The starting design is a 122-residue nanobody directed at saccharopine dehydrogenase-like oxidoreductase, represented here by what may be a single domain of the protein. Every structure described is a prediction, and all statements about binding are inferred from those structures without any measurement. Residues are numbered sequentially along each chain, not by an antibody scheme.

Target sequence: MEINQRPYHLVVFGASGFTGQFVAEEVAREQVASGQSSSLPWAVAGRSREKLQRVLERAALKLGRPTLSSKVGIIICDVTNPASLDEMAKQAAIVLNCVGPYRFYGEPVVKACVENGTSCIDICGEPQTPLKH

Starting nanobody: QVQLVESGGGSVQPGESLRLSCQASGRGSLIIIMAWYRQAPGKQRELVARIAFGGGAEYGDSAWGRFTISRDNTRNTVYLQMTSLNVEDTAVYYCNGLALSLTSPARLEDYWGRGTQVTVSS

All three binding loops reach the target. In CDR1, the backbone of Gly28 hydrogen-bonds to target Glu30, Leu30 rests against Glu26, and Ile32 meets Ile121 and Ile123. In CDR2, Phe53 lies between target Val23, Glu26 and Ile123, while Gly54 and Gly56 make backbone-to-backbone hydrogen bonds with Ile123 and Cys124, respectively. CDR3 lays Leu100, Ala106 and Leu108 over the target's hydrophobic strand residues Leu10, Ile94, Leu96 and Ile121. The same loop reaches a target helix, where Leu102 touches Val27 and Glu30 and bonds through its backbone to Gln31, and Thr103 meets Ser34. This design is the initial running best, and each new design is made from the running best and compared with it.

S29G/F53E/L100F is expected to reduce affinity sharply. The variant cannot be placed on the target with confidence, so only the old contacts offer clues. Binder Ser29 only grazes target Glu30, but Phe53 and Leu100 both cover hydrophobic surface. A glutamate at 53 would bring negative charge close to target Val23, Ile123 and the acidic Glu26, and a phenylalanine at 100 may fit poorly against Leu10 and Leu96. The blame cannot be divided among the mutations.

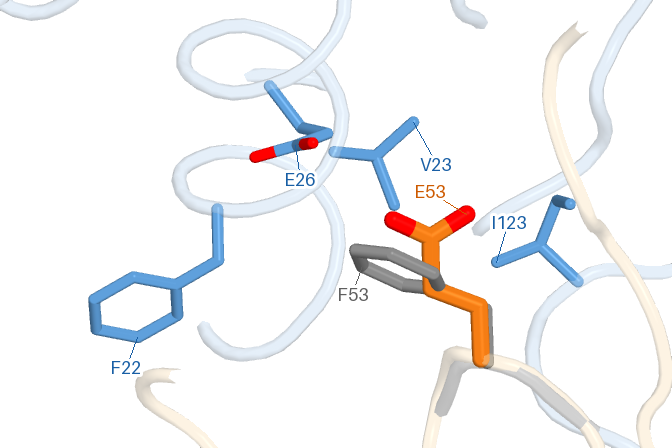
F53E, with the variant laid onto the earlier pose, showing the old side chain in gray, the new one in orange, and target Phe22, Val23, Glu26 and Ile123 in blue. Each close-up shows one of several predicted models, with close polar atoms joined by dashes; only those that persist from model to model count as bonds in the text.

F53Y is expected to enhance affinity, and it becomes the running best. Binder Tyr53 keeps the phenylalanine's contacts with target Val23 and Ile123, though it no longer presses against Glu26. A ring with a polar tip plausibly suits a site where hydrophobic residues border a carboxylate. No new hydrogen bond appears in this model, however, so the contacts alone do not explain the gain.

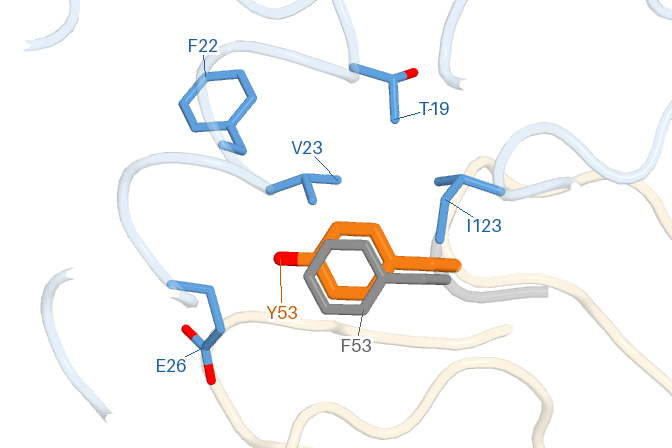
F53Y beside target Thr19, Phe22, Val23, Glu26 and Ile123.

With Y53V/S104M, predicted affinity falls. Binder Val53 holds on to target Ile123 but trades Val23 for Phe22, while Met104 settles against His9 and Leu40, where the serine only brushed Leu40. The pose shifts: binder Ala52 gains contact with target Ile123 and Asn73 with Phe22, but Ile32 loses Ile123. A short, branched valine probably cannot fill the space the ring occupied, although the methionine may also contribute to the shift.

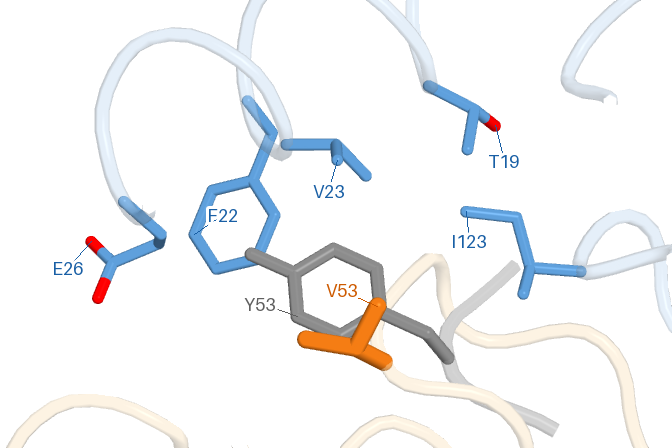
Y53V among target Thr19, Phe22, Val23, Glu26 and Ile123.

The S29P/Y53W design is expected to reduce affinity greatly, and it yields no reliable binding arrangement. Tryptophan may be too bulky for the space that binder Tyr53 fills between target Val23 and Ile123. Alternatively, proline may distort CDR1, even though the serine it replaces has little contact with Glu30. Either mutation could be responsible.

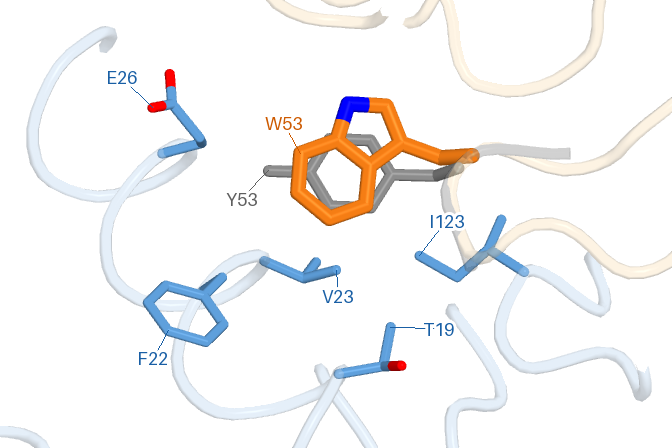
Y53W with target Thr19, Phe22, Val23, Glu26 and Ile123.

For Y53K/T103N/S104D, the prediction is a large loss of affinity. The nanobody adopts a different pose, in which Lys53 forms a salt bridge with target Glu26 but gives up the tyrosine's contacts with Val23 and Ile123. Binder Asn103 and Asp104 find no lasting partner, whereas their predecessors lightly touched target Leu40. The ion pair apparently does not make up for the lost hydrophobic contact and the more polar CDR3.

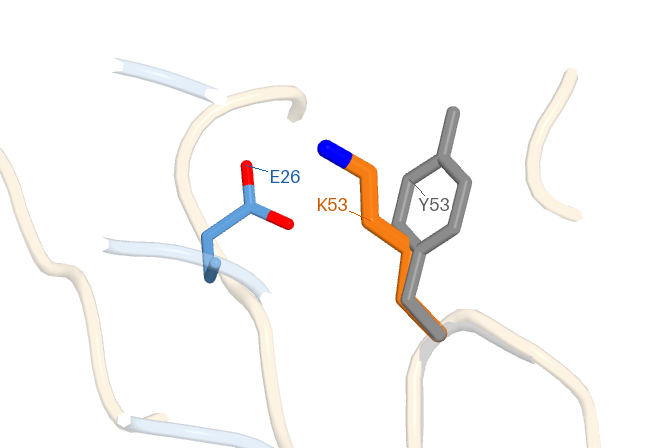
Y53K and target Glu26, with the old binder laid onto the new pose.

G54F is expected to cause a steep drop in affinity. Binder Phe54 reaches target Thr19, Phe22, Val23 and Cys124, but the glycine's backbone hydrogen bond to Ile123 disappears. As the pose shifts, binder Gly56 also loses its bond to Cys124, and Tyr53 leaves Val23. Glycine seems to let the two backbones approach closely, an advantage that the added ring contacts do not replace.

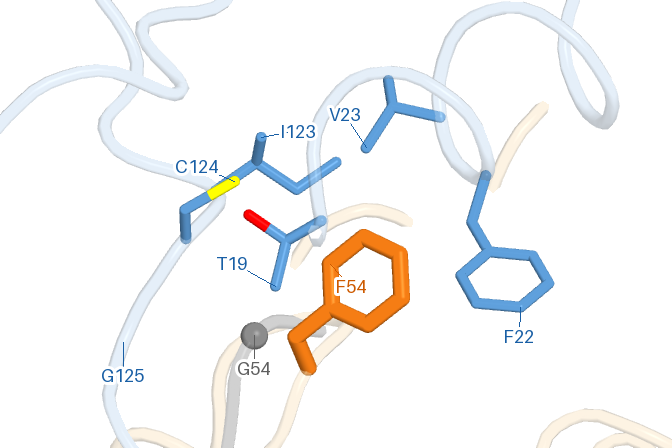
G54F near target Thr19, Phe22, Val23, Ile123, Cys124 and Gly125.

R27S is expected to leave affinity essentially unchanged, and it is not carried forward. Binder Arg27 skims target Glu30 and Ala33, and the serine still skims Glu30. Although the arginine lies near an acidic residue, its charge appears to contribute little at this edge of the interface.

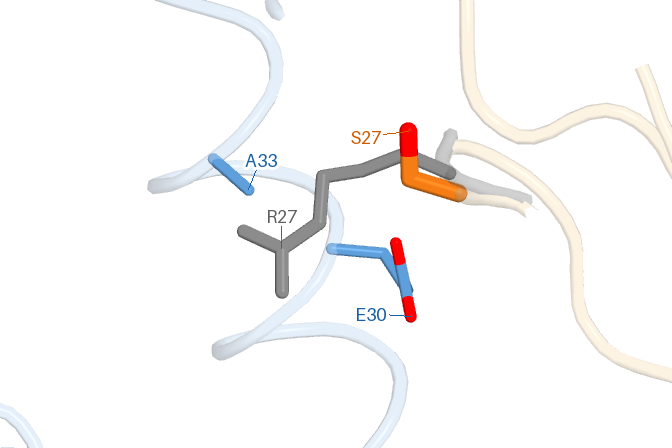
R27S next to target Glu30 and Ala33.

Predicted affinity drops heavily with S29K/I32Y/L100P, for which no dependable pose emerges. Binder Ser29 is peripheral, but Ile32 sits against target Ile121 and Ile123, and Leu100 against Leu96. Tyrosine could crowd the isoleucines, while proline would remove the leucine's reach and constrain the CDR3 backbone. Both are plausible causes, and neither is tested alone.

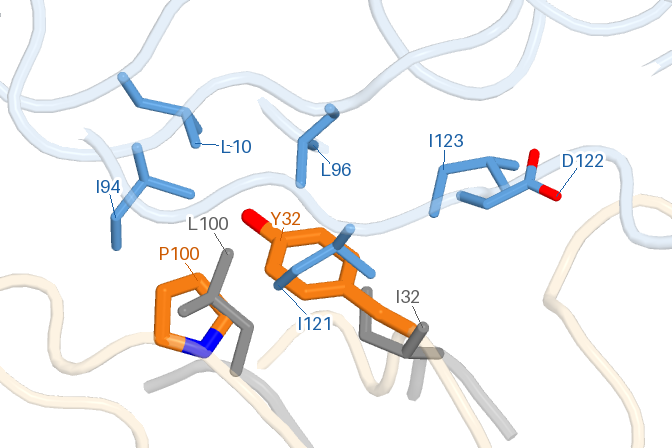
I32Y and L100P with target Leu10, Ile94, Leu96, Ile121, Asp122 and Ile123.

G54L is expected to reduce affinity substantially. Binder Leu54 touches target Thr19, but the backbone bonds from position 54 to Ile123 and from Gly56 to Cys124 are both lost. As with phenylalanine, a side chain here appears to disturb the backbone pairing of this CDR2 loop.

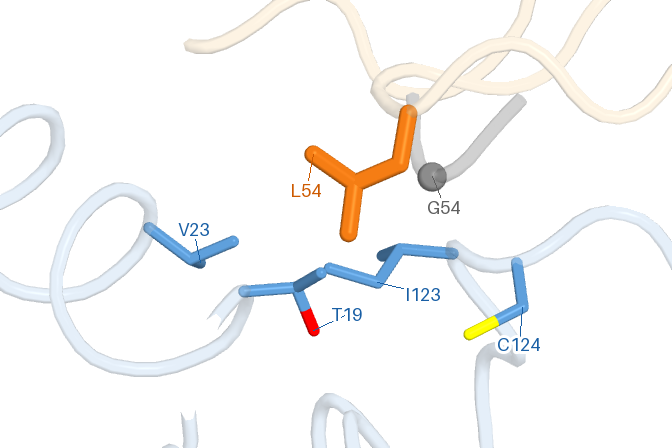
G54L beside target Thr19, Val23, Ile123 and Cys124.

A52F/T103S is expected to enhance affinity and takes over as the running best. Binder Ala52 only brushed target Ile123, Cys124 and Gly125, whereas Phe52 lies firmly along these residues and Asp122. Ser103 has no steady contact, giving up the threonine's slight touch on Leu40. The ring is the likelier source of the gain, since it covers a stretch of target that alanine could hardly reach, but the mutations are not separated. In this design's model, binder Tyr53 also touches target Thr19 and hydrogen-bonds to Glu26.

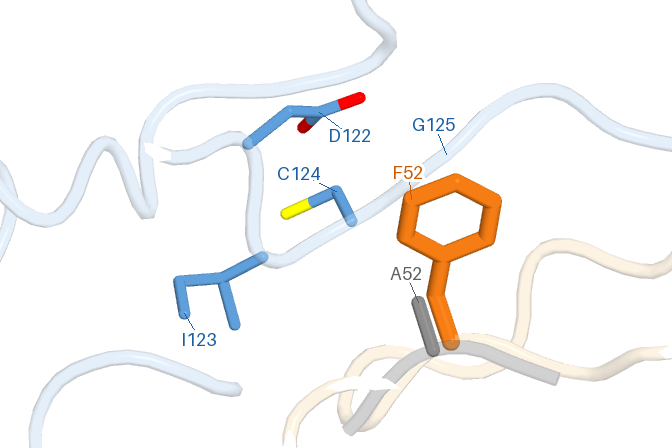
A52F against target Asp122, Ile123, Cys124 and Gly125.

F52S/Y53F is expected to bring a major loss of affinity. Binder Ser52 retains only faint contact with target Ile123 and Cys124. Phe53 sits against Phe22, Val23 and Ile123, but lacks the tyrosine's hydrogen bond to Glu26 and its backbone bond to Ile123. Binder Gly56 also loses its bond to Cys124, and Leu100 leaves Ile121. The result is consistent with the ring at 52 and the hydroxyl at 53 helping to seat the nanobody, though it does not rank them.

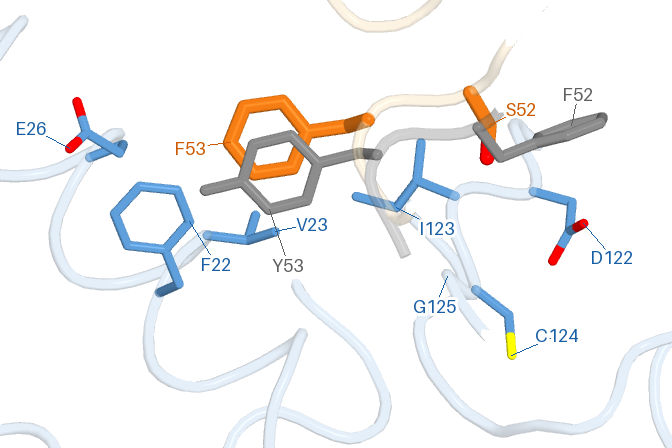
F52S and Y53F with target Phe22, Val23, Glu26, Asp122, Ile123, Cys124 and Gly125.

With S29K/I32L/G54L, affinity is expected to decline. Binder Lys29 only grazes target Glu30, and Leu32 adds Leu96 to the contacts with Ile121 and Ile123. This time Leu54 keeps the backbone bond to Ile123 while touching Thr19, Val23, Ile123 and Cys124, so leucine need not break the pairing. However, neighbouring Tyr53 loses its hydrogen bond to Glu26 and its side-chain contacts with Thr19 and Ile123. The leucine may compete with the tyrosine for space, and new contacts from binder Trp64 to target Pro130 and from Leu100 to Leu10 do not compensate.

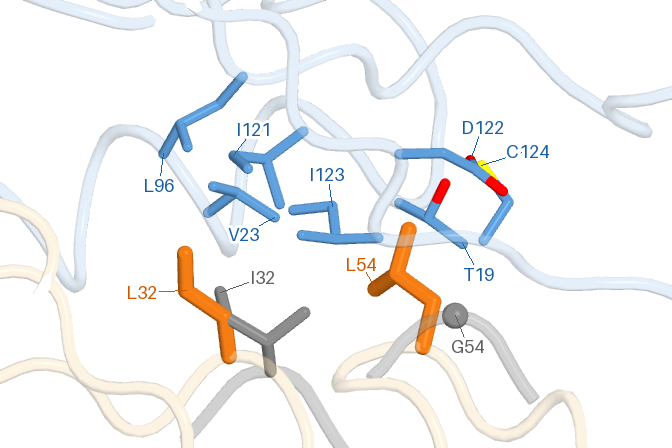
I32L and G54L with target Thr19, Val23, Leu96, Ile121, Asp122, Ile123 and Cys124.

G55Y makes no appreciable difference to predicted affinity and is not kept. Both glycine and tyrosine have only marginal contact with target Cys124. Unlike binder position 54, this position accommodates a large ring, probably because the side chain points away from the target.

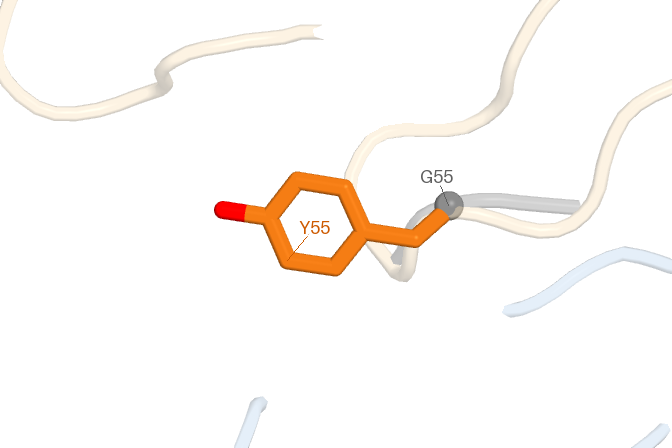
G55Y, with no target residue close enough to be drawn.

F52Y/G56L/L102G is expected to reduce affinity severely, leaving the binding mode unresolved. Each mutation alters an established contact. Binder Tyr52 adds a hydroxyl to the ring that lay along target Asp122 to Gly125, Leu56 adds bulk where the backbone bonded to Cys124, and Gly102 removes the side chain that met Val27 and Glu30. Which matters most cannot be determined.

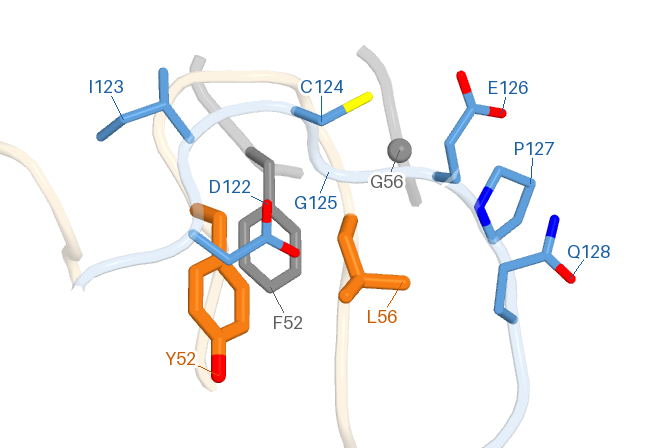
F52Y and G56L along the target stretch from Asp122 to Gln128.

For Y59W, affinity is expected to stay about the same, and the running best stands. Binder Trp59 rests against target Gln128 just as the tyrosine does. The larger ring finds no additional partner, which suggests that either aromatic residue serves here.

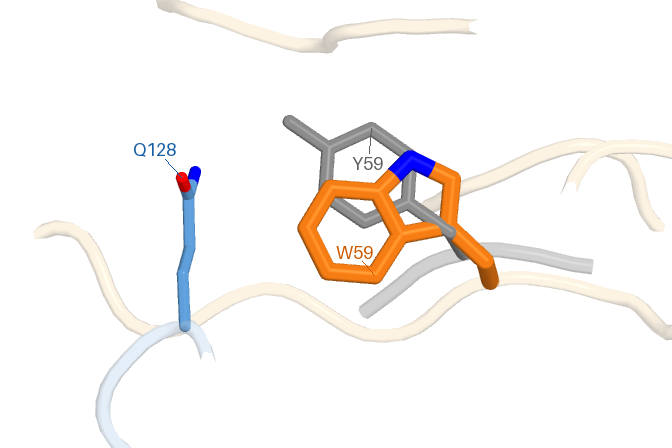
Y59W beside target Gln128.

I32V/G56N/L98E is expected to enhance affinity, making it the new running best. In place of the glycine's backbone bond to target Cys124, binder Asn56 hydrogen-bonds to the backbone of Cys124 and Gly125 and lies against Gly125, Glu126 and Pro127. Val32 preserves the contacts with Ile121 and Ile123, and position 98 has no steady target contact before or after. Elsewhere, binder Leu102 gains target Glu26, Ser103 gains Glu30, and the Pro105 backbone bonds to His9, while Gly28 and Leu30 release Glu30 and Glu26. A small amide is well suited to exposed backbone, so Asn56 is an attractive explanation, but its effect is not isolated.

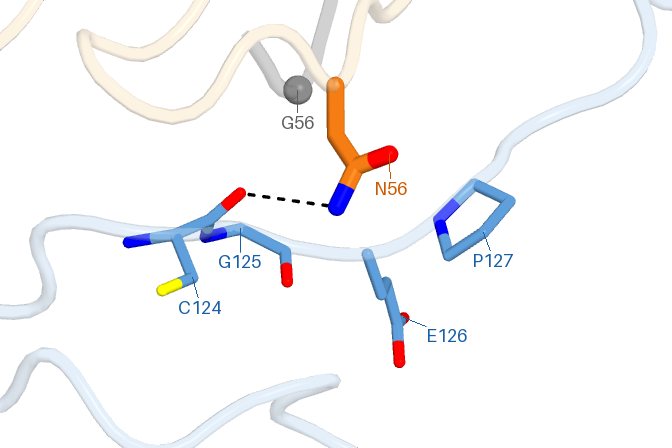
G56N with target Cys124, Gly125, Glu126 and Pro127.

S103F/P105L/L108I is expected to reduce affinity. Binder Phe103 spreads over target Val27, Glu30, Gln31 and Leu40, and Ile108 keeps the contact with Ile121. Leu105, however, loses the proline's backbone bond to His9 and its contacts with His9, Leu10 and Leu40. Binder Leu102 also loses Glu26 and its bond to Gln31, and Leu100 moves from Ile121 to Ile94, while Gly28 and Leu30 recover their earlier contacts. The proline may hold CDR3 in a favourable shape, or the new ring may displace the loop.

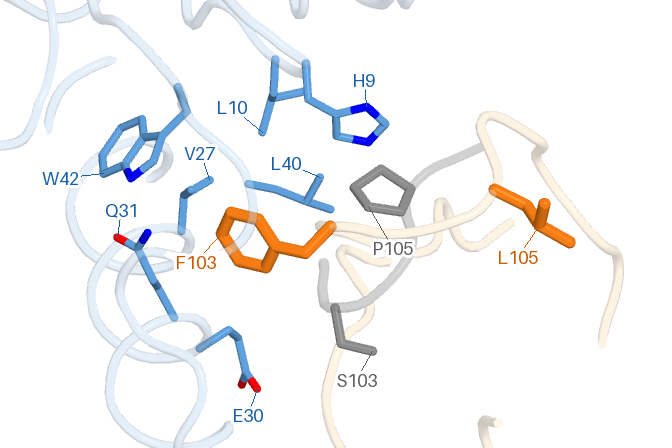
S103F and P105L with target His9, Leu10, Val27, Glu30, Gln31, Leu40 and Trp42.

The best design overall therefore carries I32V/A52F/F53Y/G56N/L98E/T103S. Its interface is predicted with confidence, and its expected affinity is far greater than that of the starting design.

Final nanobody: QVQLVESGGGSVQPGESLRLSCQASGRGSLIVIMAWYRQAPGKQRELVARIFYGGNAEYGDSAWGRFTISRDNTRNTVYLQMTSLNVEDTAVYYCNGEALSLSSPARLEDYWGRGTQVTVSS

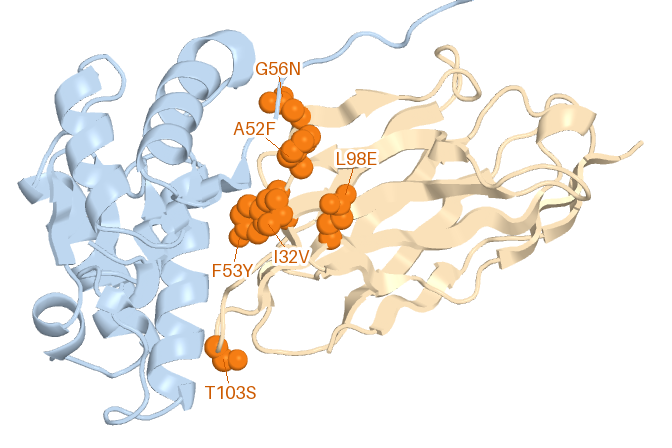
The whole final complex, with the target in pale blue, the binder in pale orange, and side chains that differ from the start as orange spheres.

The predictions favour a binder whose CDR2 fits closely along target Asp122 to Pro127. That means phenylalanine at binder position 52, tyrosine at 53 to cover Val23 and Ile123 and hydrogen-bond to Glu26, glycine at 54 for close backbone pairing, and asparagine at 56 to engage the target's loop backbone. Around this core, they favour aliphatic residues at 32, 100 and 108 against target Ile121, leucine at 102 against the helix bearing Val27 and Gln31, and proline at 105 beside His9, Leu10 and Leu40. Support for several of these choices comes only from combined mutations. Binder positions 27, 55 and 59 tolerate the replacements tried, without predicted benefit.

The changes to avoid are bulk at 54 and, less certainly because other mutations accompanied them, serine at 52, valine, tryptophan or a charged residue at 53, and loss of the proline at 105. In these models, extra hydrophobic contact repeatedly fails to pay when it comes at the cost of existing hydrogen bonds.